The target is a phosphopantetheine-binding protein from Patulibacter.

Target sequence: MTPAETSPVPRTIEELRRTVGGLVGEDPDAISDDDDLVLDWALDSVRAMTFVGGLRKAGVEVTLLELTEAPTLSAWWALISARADGAR

Starting binder sequence: SSSKRERRRRRRAALVERMREEASVLLKIFLENVNDESAVEKVLRAGRKVVEAAERGDARAFLRNMFRFIAIISEILREYLQ

None of these binders has been made or tested, so every structure and binding effect here is a computed prediction.

Will R68D let the binder engage the target more strongly? No, less strongly, the prediction says. In the starting design, our first reference, R68 on the binder's third helix lies against target L65 and forms a salt bridge with target E69. With aspartate there, the binder cannot be placed reliably, so its new contacts are unknown. A short, negative side chain would plausibly lose the reach to L65 and repel E69. The reference keeps R68.

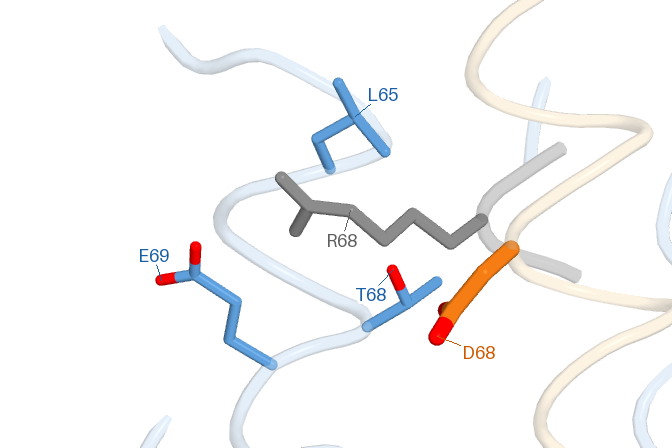
R68D near target L65, T68 and E69, with the old side chain in gray, the new one in orange and target residues in blue. The close-ups each come from a single predicted structure, whose polar contacts are dashed; a bond that most other predictions lack is treated as absent in the text.

Would you keep the R60Q variant or drop it? Either way; predicted binding hardly shifts. Binder position 60, on the third helix, rests against target L39 as either arginine or glutamine, which suggests that this contact needs no positive charge. Binder R11 loses its contact with target A42, at no evident cost. The reference stays as it is.

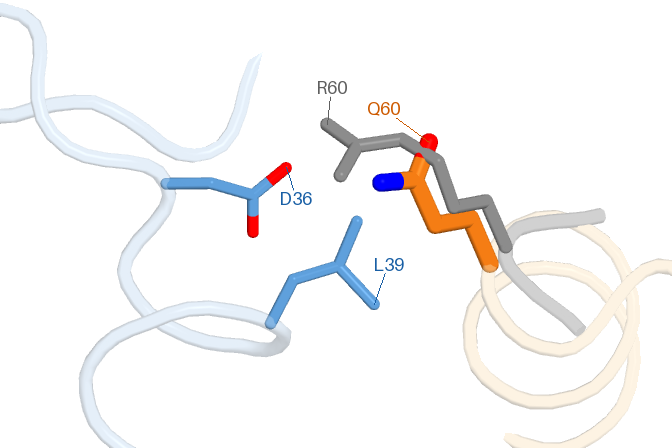
R60Q shown with target D36 and L39.

What is your best estimate: does R18K strengthen, weaken or preserve binding? It preserves it, by this estimate. R18, on the binder's first helix, forms a salt bridge with target D44. Lysine keeps the bridge and also leans against that aspartate, so either long, positive side chain seems to serve. With nothing gained, R18 remains.

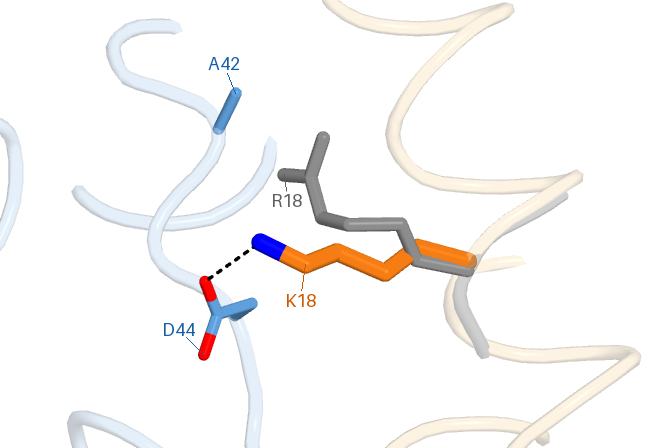
R18K shown with target A42 and D44.

Does M19L make this a weaker binder? No, it is predicted to be a stronger one. Position 19, on the binder's first helix, only grazes target S45 with either residue, so its own contact does not explain the gain. Elsewhere, binder A71 picks up a contact with target L65. Leucine is less flexible than methionine and may settle the helices into a better fit. This variant becomes the reference.

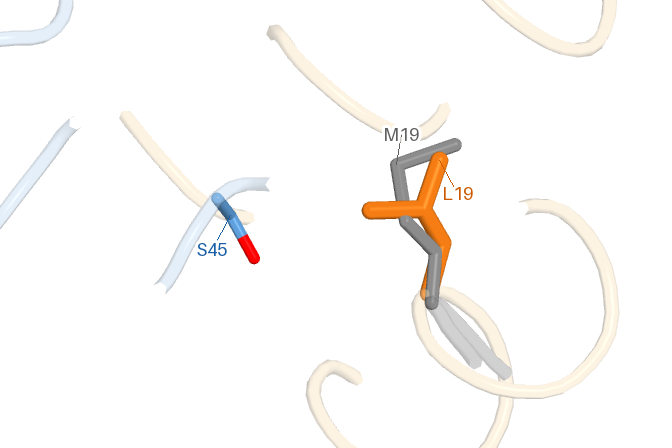
M19L shown with target S45.

Will L19K, R68Y and I72V together let the binder engage the target more strongly? No, far less strongly, according to the prediction. In the reference, binder L19 brushes target S45, R68 meets target L65 and E69, and I72 lightly touches L65. The variant yields no dependable model of the complex. Tyrosine cannot supply the salt bridge to E69, and lysine puts a charge where a hydrophobic residue was, but the blame cannot be divided among the three substitutions. None is carried forward.

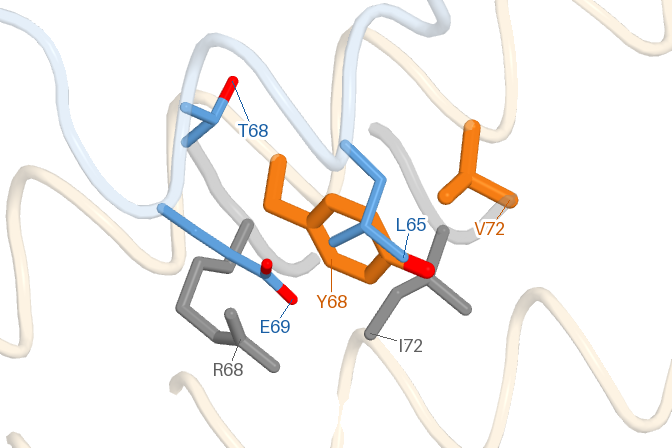
R68Y and I72V shown with target L65, T68 and E69.

Would you keep the R68N variant or drop it? Drop it; predicted binding suffers. The binder's new asparagine makes a hydrogen bond to target T68, but gives up arginine's contact with target L65 and its salt bridge with E69. Since a neutral residue also does worse, repulsion is unlikely to be the whole story for aspartate. The position appears to benefit from arginine's length and positive charge.

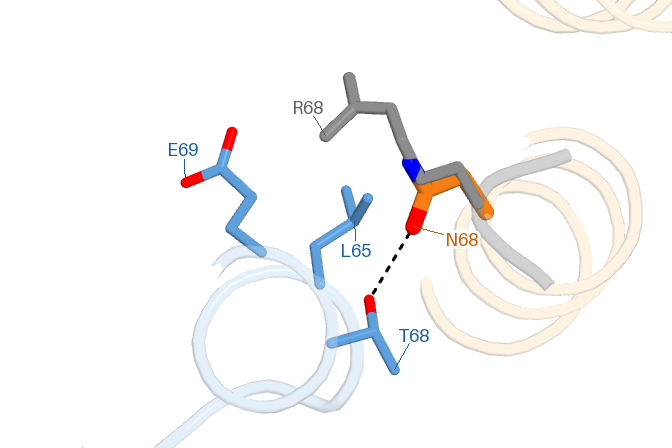
R68N shown with target L65, T68 and E69.

Would you estimate that R7Q strengthens, weakens or preserves binding? The estimate is that it preserves it. Position 7 lies near the start of the binder's first helix, and neither arginine nor glutamine makes a lasting contact with the target. There is little to lose or gain, and the reference is unchanged.

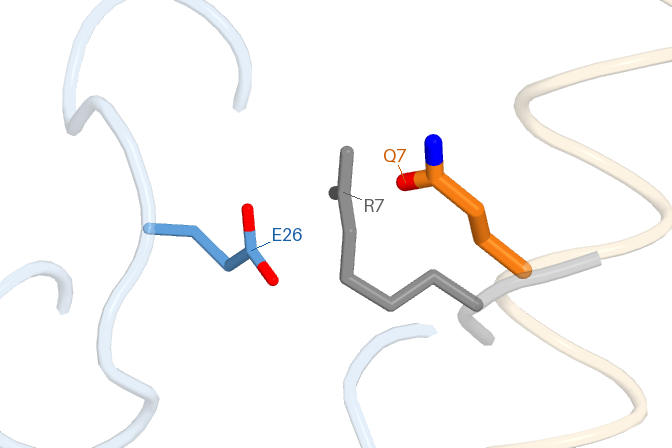
R7Q shown with target E26.

Do R8A, E22D and R64A together make this a weaker binder? No, predicted binding is about the same. On the binder's first helix, A8 loses arginine's faint contact with target D40, while D22 keeps the hydrogen bond to target S45 but no longer lies against V46. On the third helix, R64 skims target T68 and E69, whereas A64 skims L39. These contacts seem to matter little, though opposing effects could cancel. The variant is not adopted.

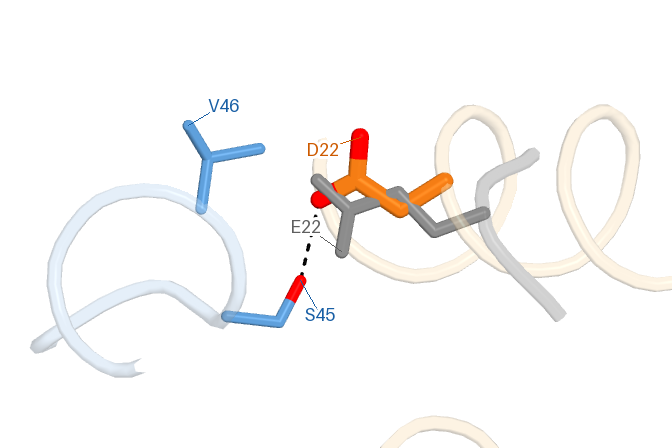
E22D shown with target S45 and V46.

Will L15M let the binder engage the target more strongly? No, a weaker hold is predicted. L15, on the binder's first helix, nestles among target V38, A42 and D44, and methionine keeps only A42. Binder F67 also trades target D44 for L43, and binder I70 loses target S45. Both side chains are hydrophobic, so shape probably matters: branched leucine seems to fill this spot and support the surrounding contacts better. L15 stays.

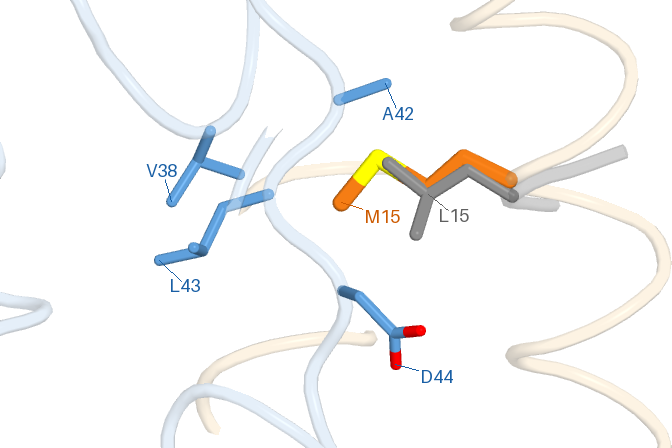
L15M shown with target V38, A42, L43 and D44.

Would you keep the E22T variant or drop it? Keep it; predicted binding improves greatly. E22, on the binder's first helix, hydrogen-bonds to target S45 and rests against V46. Threonine makes only light contact with S45, V46 and M49, so the contacts alone do not account for so large a gain. One possibility is that a small, neutral residue suits this partly hydrophobic patch, close to target D44, better than an acid does. That would fit the lack of gain in the variant containing E22D, which is shorter but still charged. The E22T variant is now the reference.

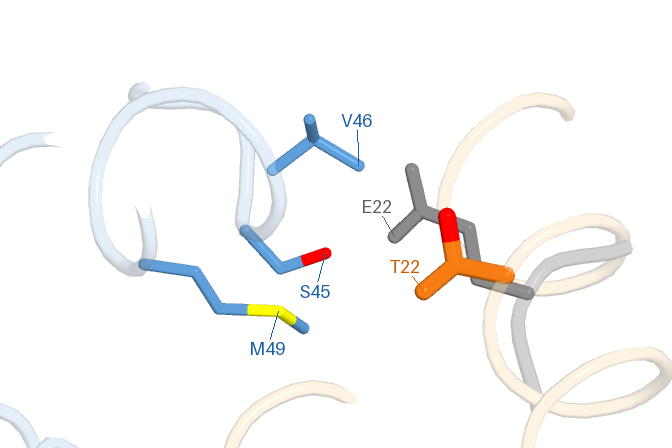
E22T shown with target S45, V46 and M49.

By your best estimate, does F67Q strengthen, weaken or preserve binding? It weakens it severely, by this estimate. F67, on the binder's third helix, sits amid target V38, D44, S45, A48 and T68. Glutamine still reaches V38 and T68, and adds hydrogen bonds to S45 and to the backbone of L43 and S45, but loses the ring's snug contact with D44, S45 and A48. Polar groups must shed water to bond at an interface, so the new bonds probably cannot repay the loss of a buried aromatic ring. F67 is retained.

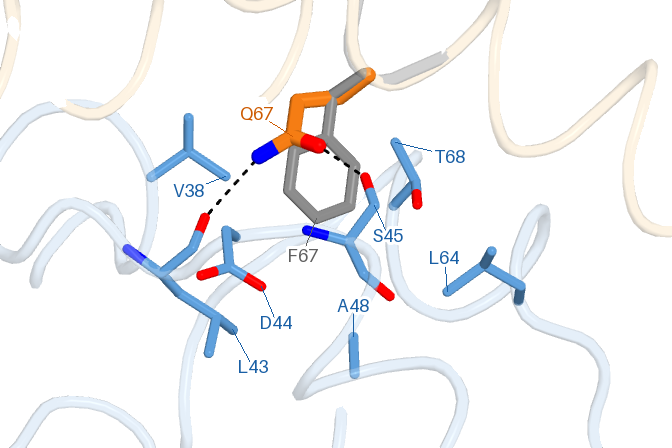
F67Q shown with target V38, L43, D44, S45, A48, L64 and T68.

Do R8K, R60E and I73Q together make this a weaker binder? No, binding is essentially unchanged in the prediction. Binder K8 turns a glancing contact with target D40 into a salt bridge, and E60 lies against target L39 as arginine does. Position 73, on the binder's third helix, has no persistent target contact with either residue. The new bridge brings no net gain, perhaps because it is exposed to water. The reference stands.

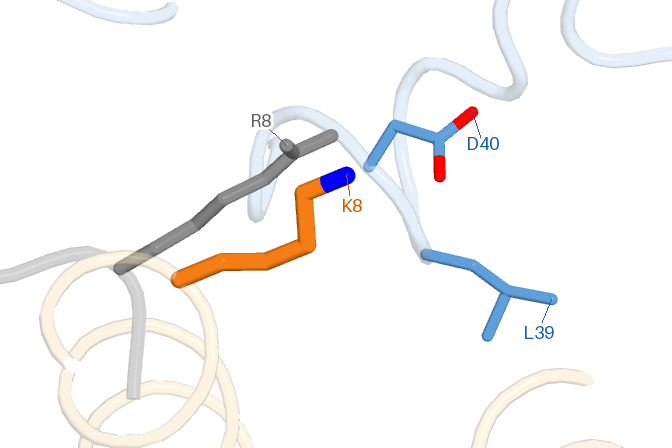
R8K shown with target L39 and D40.

Will R12I, R18Q and R78Q together let the binder engage the target more strongly? No, the modelled binding is weaker. On the binder's first helix, I12 exchanges arginine's hydrogen bond to the backbone of target L39 for contact with A42. Q18 stays against target D44 but replaces the salt bridge with hydrogen bonds to S45 and its backbone. On the third helix, Q78 removes a positive charge beside target R56, along with most of that contact. The lost backbone bond or salt bridge may outweigh any relief from repulsion, but no substitution is isolated. All three are set aside.

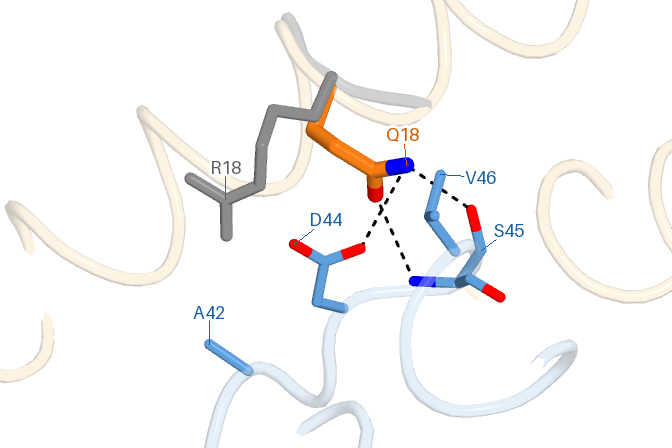
R18Q shown with target A42, D44, S45 and V46.

Would you keep the variant with R12Q, R60E and Y80V, or drop it? Keep it; binding is predicted to improve. Binder Q12 preserves the hydrogen bond to the backbone of target L39, and E60 preserves the contact with that same leucine. Position 80, near the binder's C terminus, stays clear of lasting target contact. Binder R11 gains a contact with target W41, which may help, though the improvement cannot be credited to any one substitution. All three enter the reference.

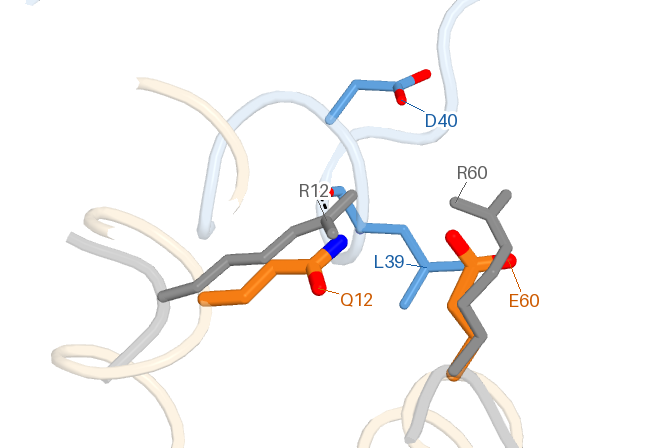
R12Q and R60E shown with target L39 and D40.

What is your estimate for R64S: does it strengthen, weaken or preserve binding? It preserves it, by this estimate. In the current reference, binder R64 lies against target L39, and the much shorter serine only just reaches it. As with the variant containing R64A, a long side chain seems dispensable here. The reference keeps R64.

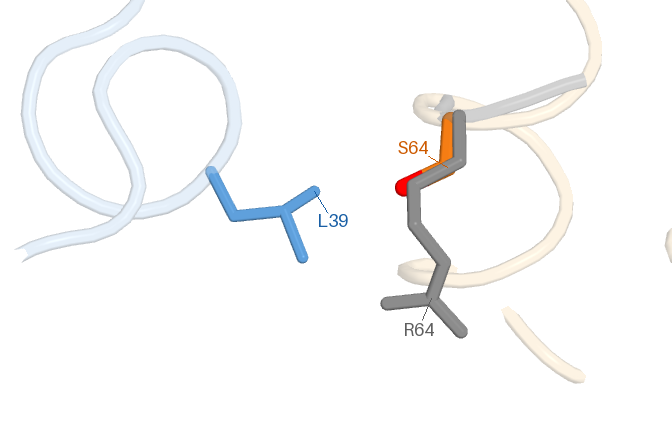
R64S shown with target L39.

Does I72V make this a weaker binder? No, predicted binding holds steady. Valine is smaller than isoleucine but similarly branched and hydrophobic, and it keeps the binder's third helix in contact with target L65. This suggests that L19K, R68Y or the combination, rather than I72V alone, causes the large drop seen when they are made together. I72 stays.

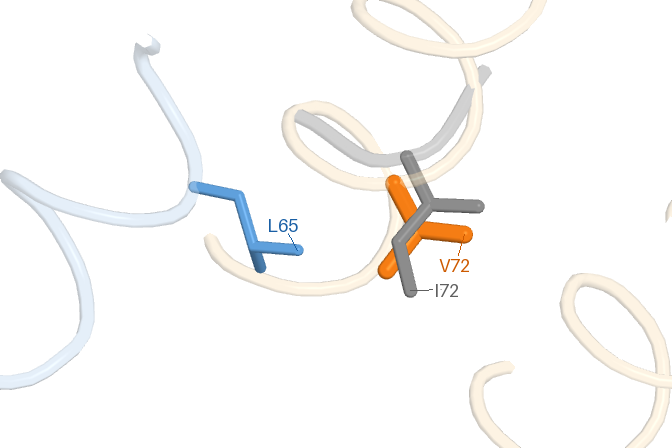
I72V shown with target L65.

The best design overall carries R12Q, M19L, E22T, R60E and Y80V. It is predicted to bind far better than the starting design, and its interface is modelled with confidence.

Final binder sequence: SSSKRERRRRRQAALVERLRETASVLLKIFLENVNDESAVEKVLRAGRKVVEAAERGDAEAFLRNMFRFIAIISEILREVLQ

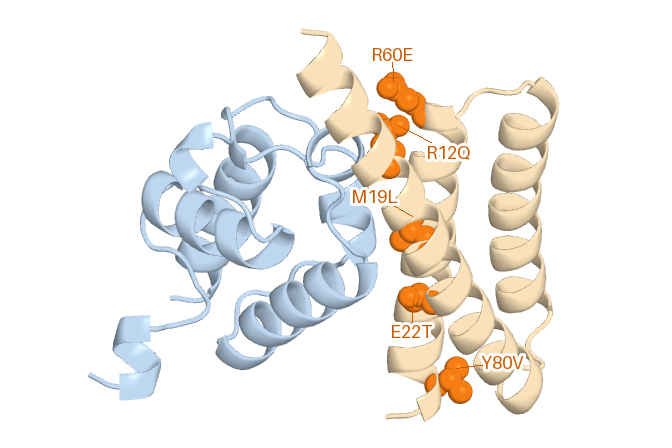
The whole final complex, with the target in pale blue, the binder in pale orange and the side chains that differ from the start as orange spheres.

For this target, the predictions favor a hydrophobic center supplied by the binder's first and third helices. Binder F67 is the clearest anchor, covering target V38, D44, S45, A48, L64 and T68 in the final model. Leucine is preferred to methionine at binder positions 15 and 19, and small, neutral threonine is strongly preferred to glutamate at 22, beside target V46. Isoleucine or valine at binder position 72 suits target L65.

Around that center, the predictions favor arginine at binder position 68, reaching target L65 and E69. Arginine or lysine at 18 pairs with target D44, and glutamine or arginine at 12 can bond to the backbone of target L39, although the need for those two interactions is less certain. Binder positions 7, 8, 60 and 64 appear tolerant. The changes to avoid are swapping the ring at 67 for a polar side chain, putting a short polar or acidic residue at 68, and giving up leucine's fit at 15. New hydrogen bonds at 67 and 68 do not make up for the packing and charge pairing they replace in these models.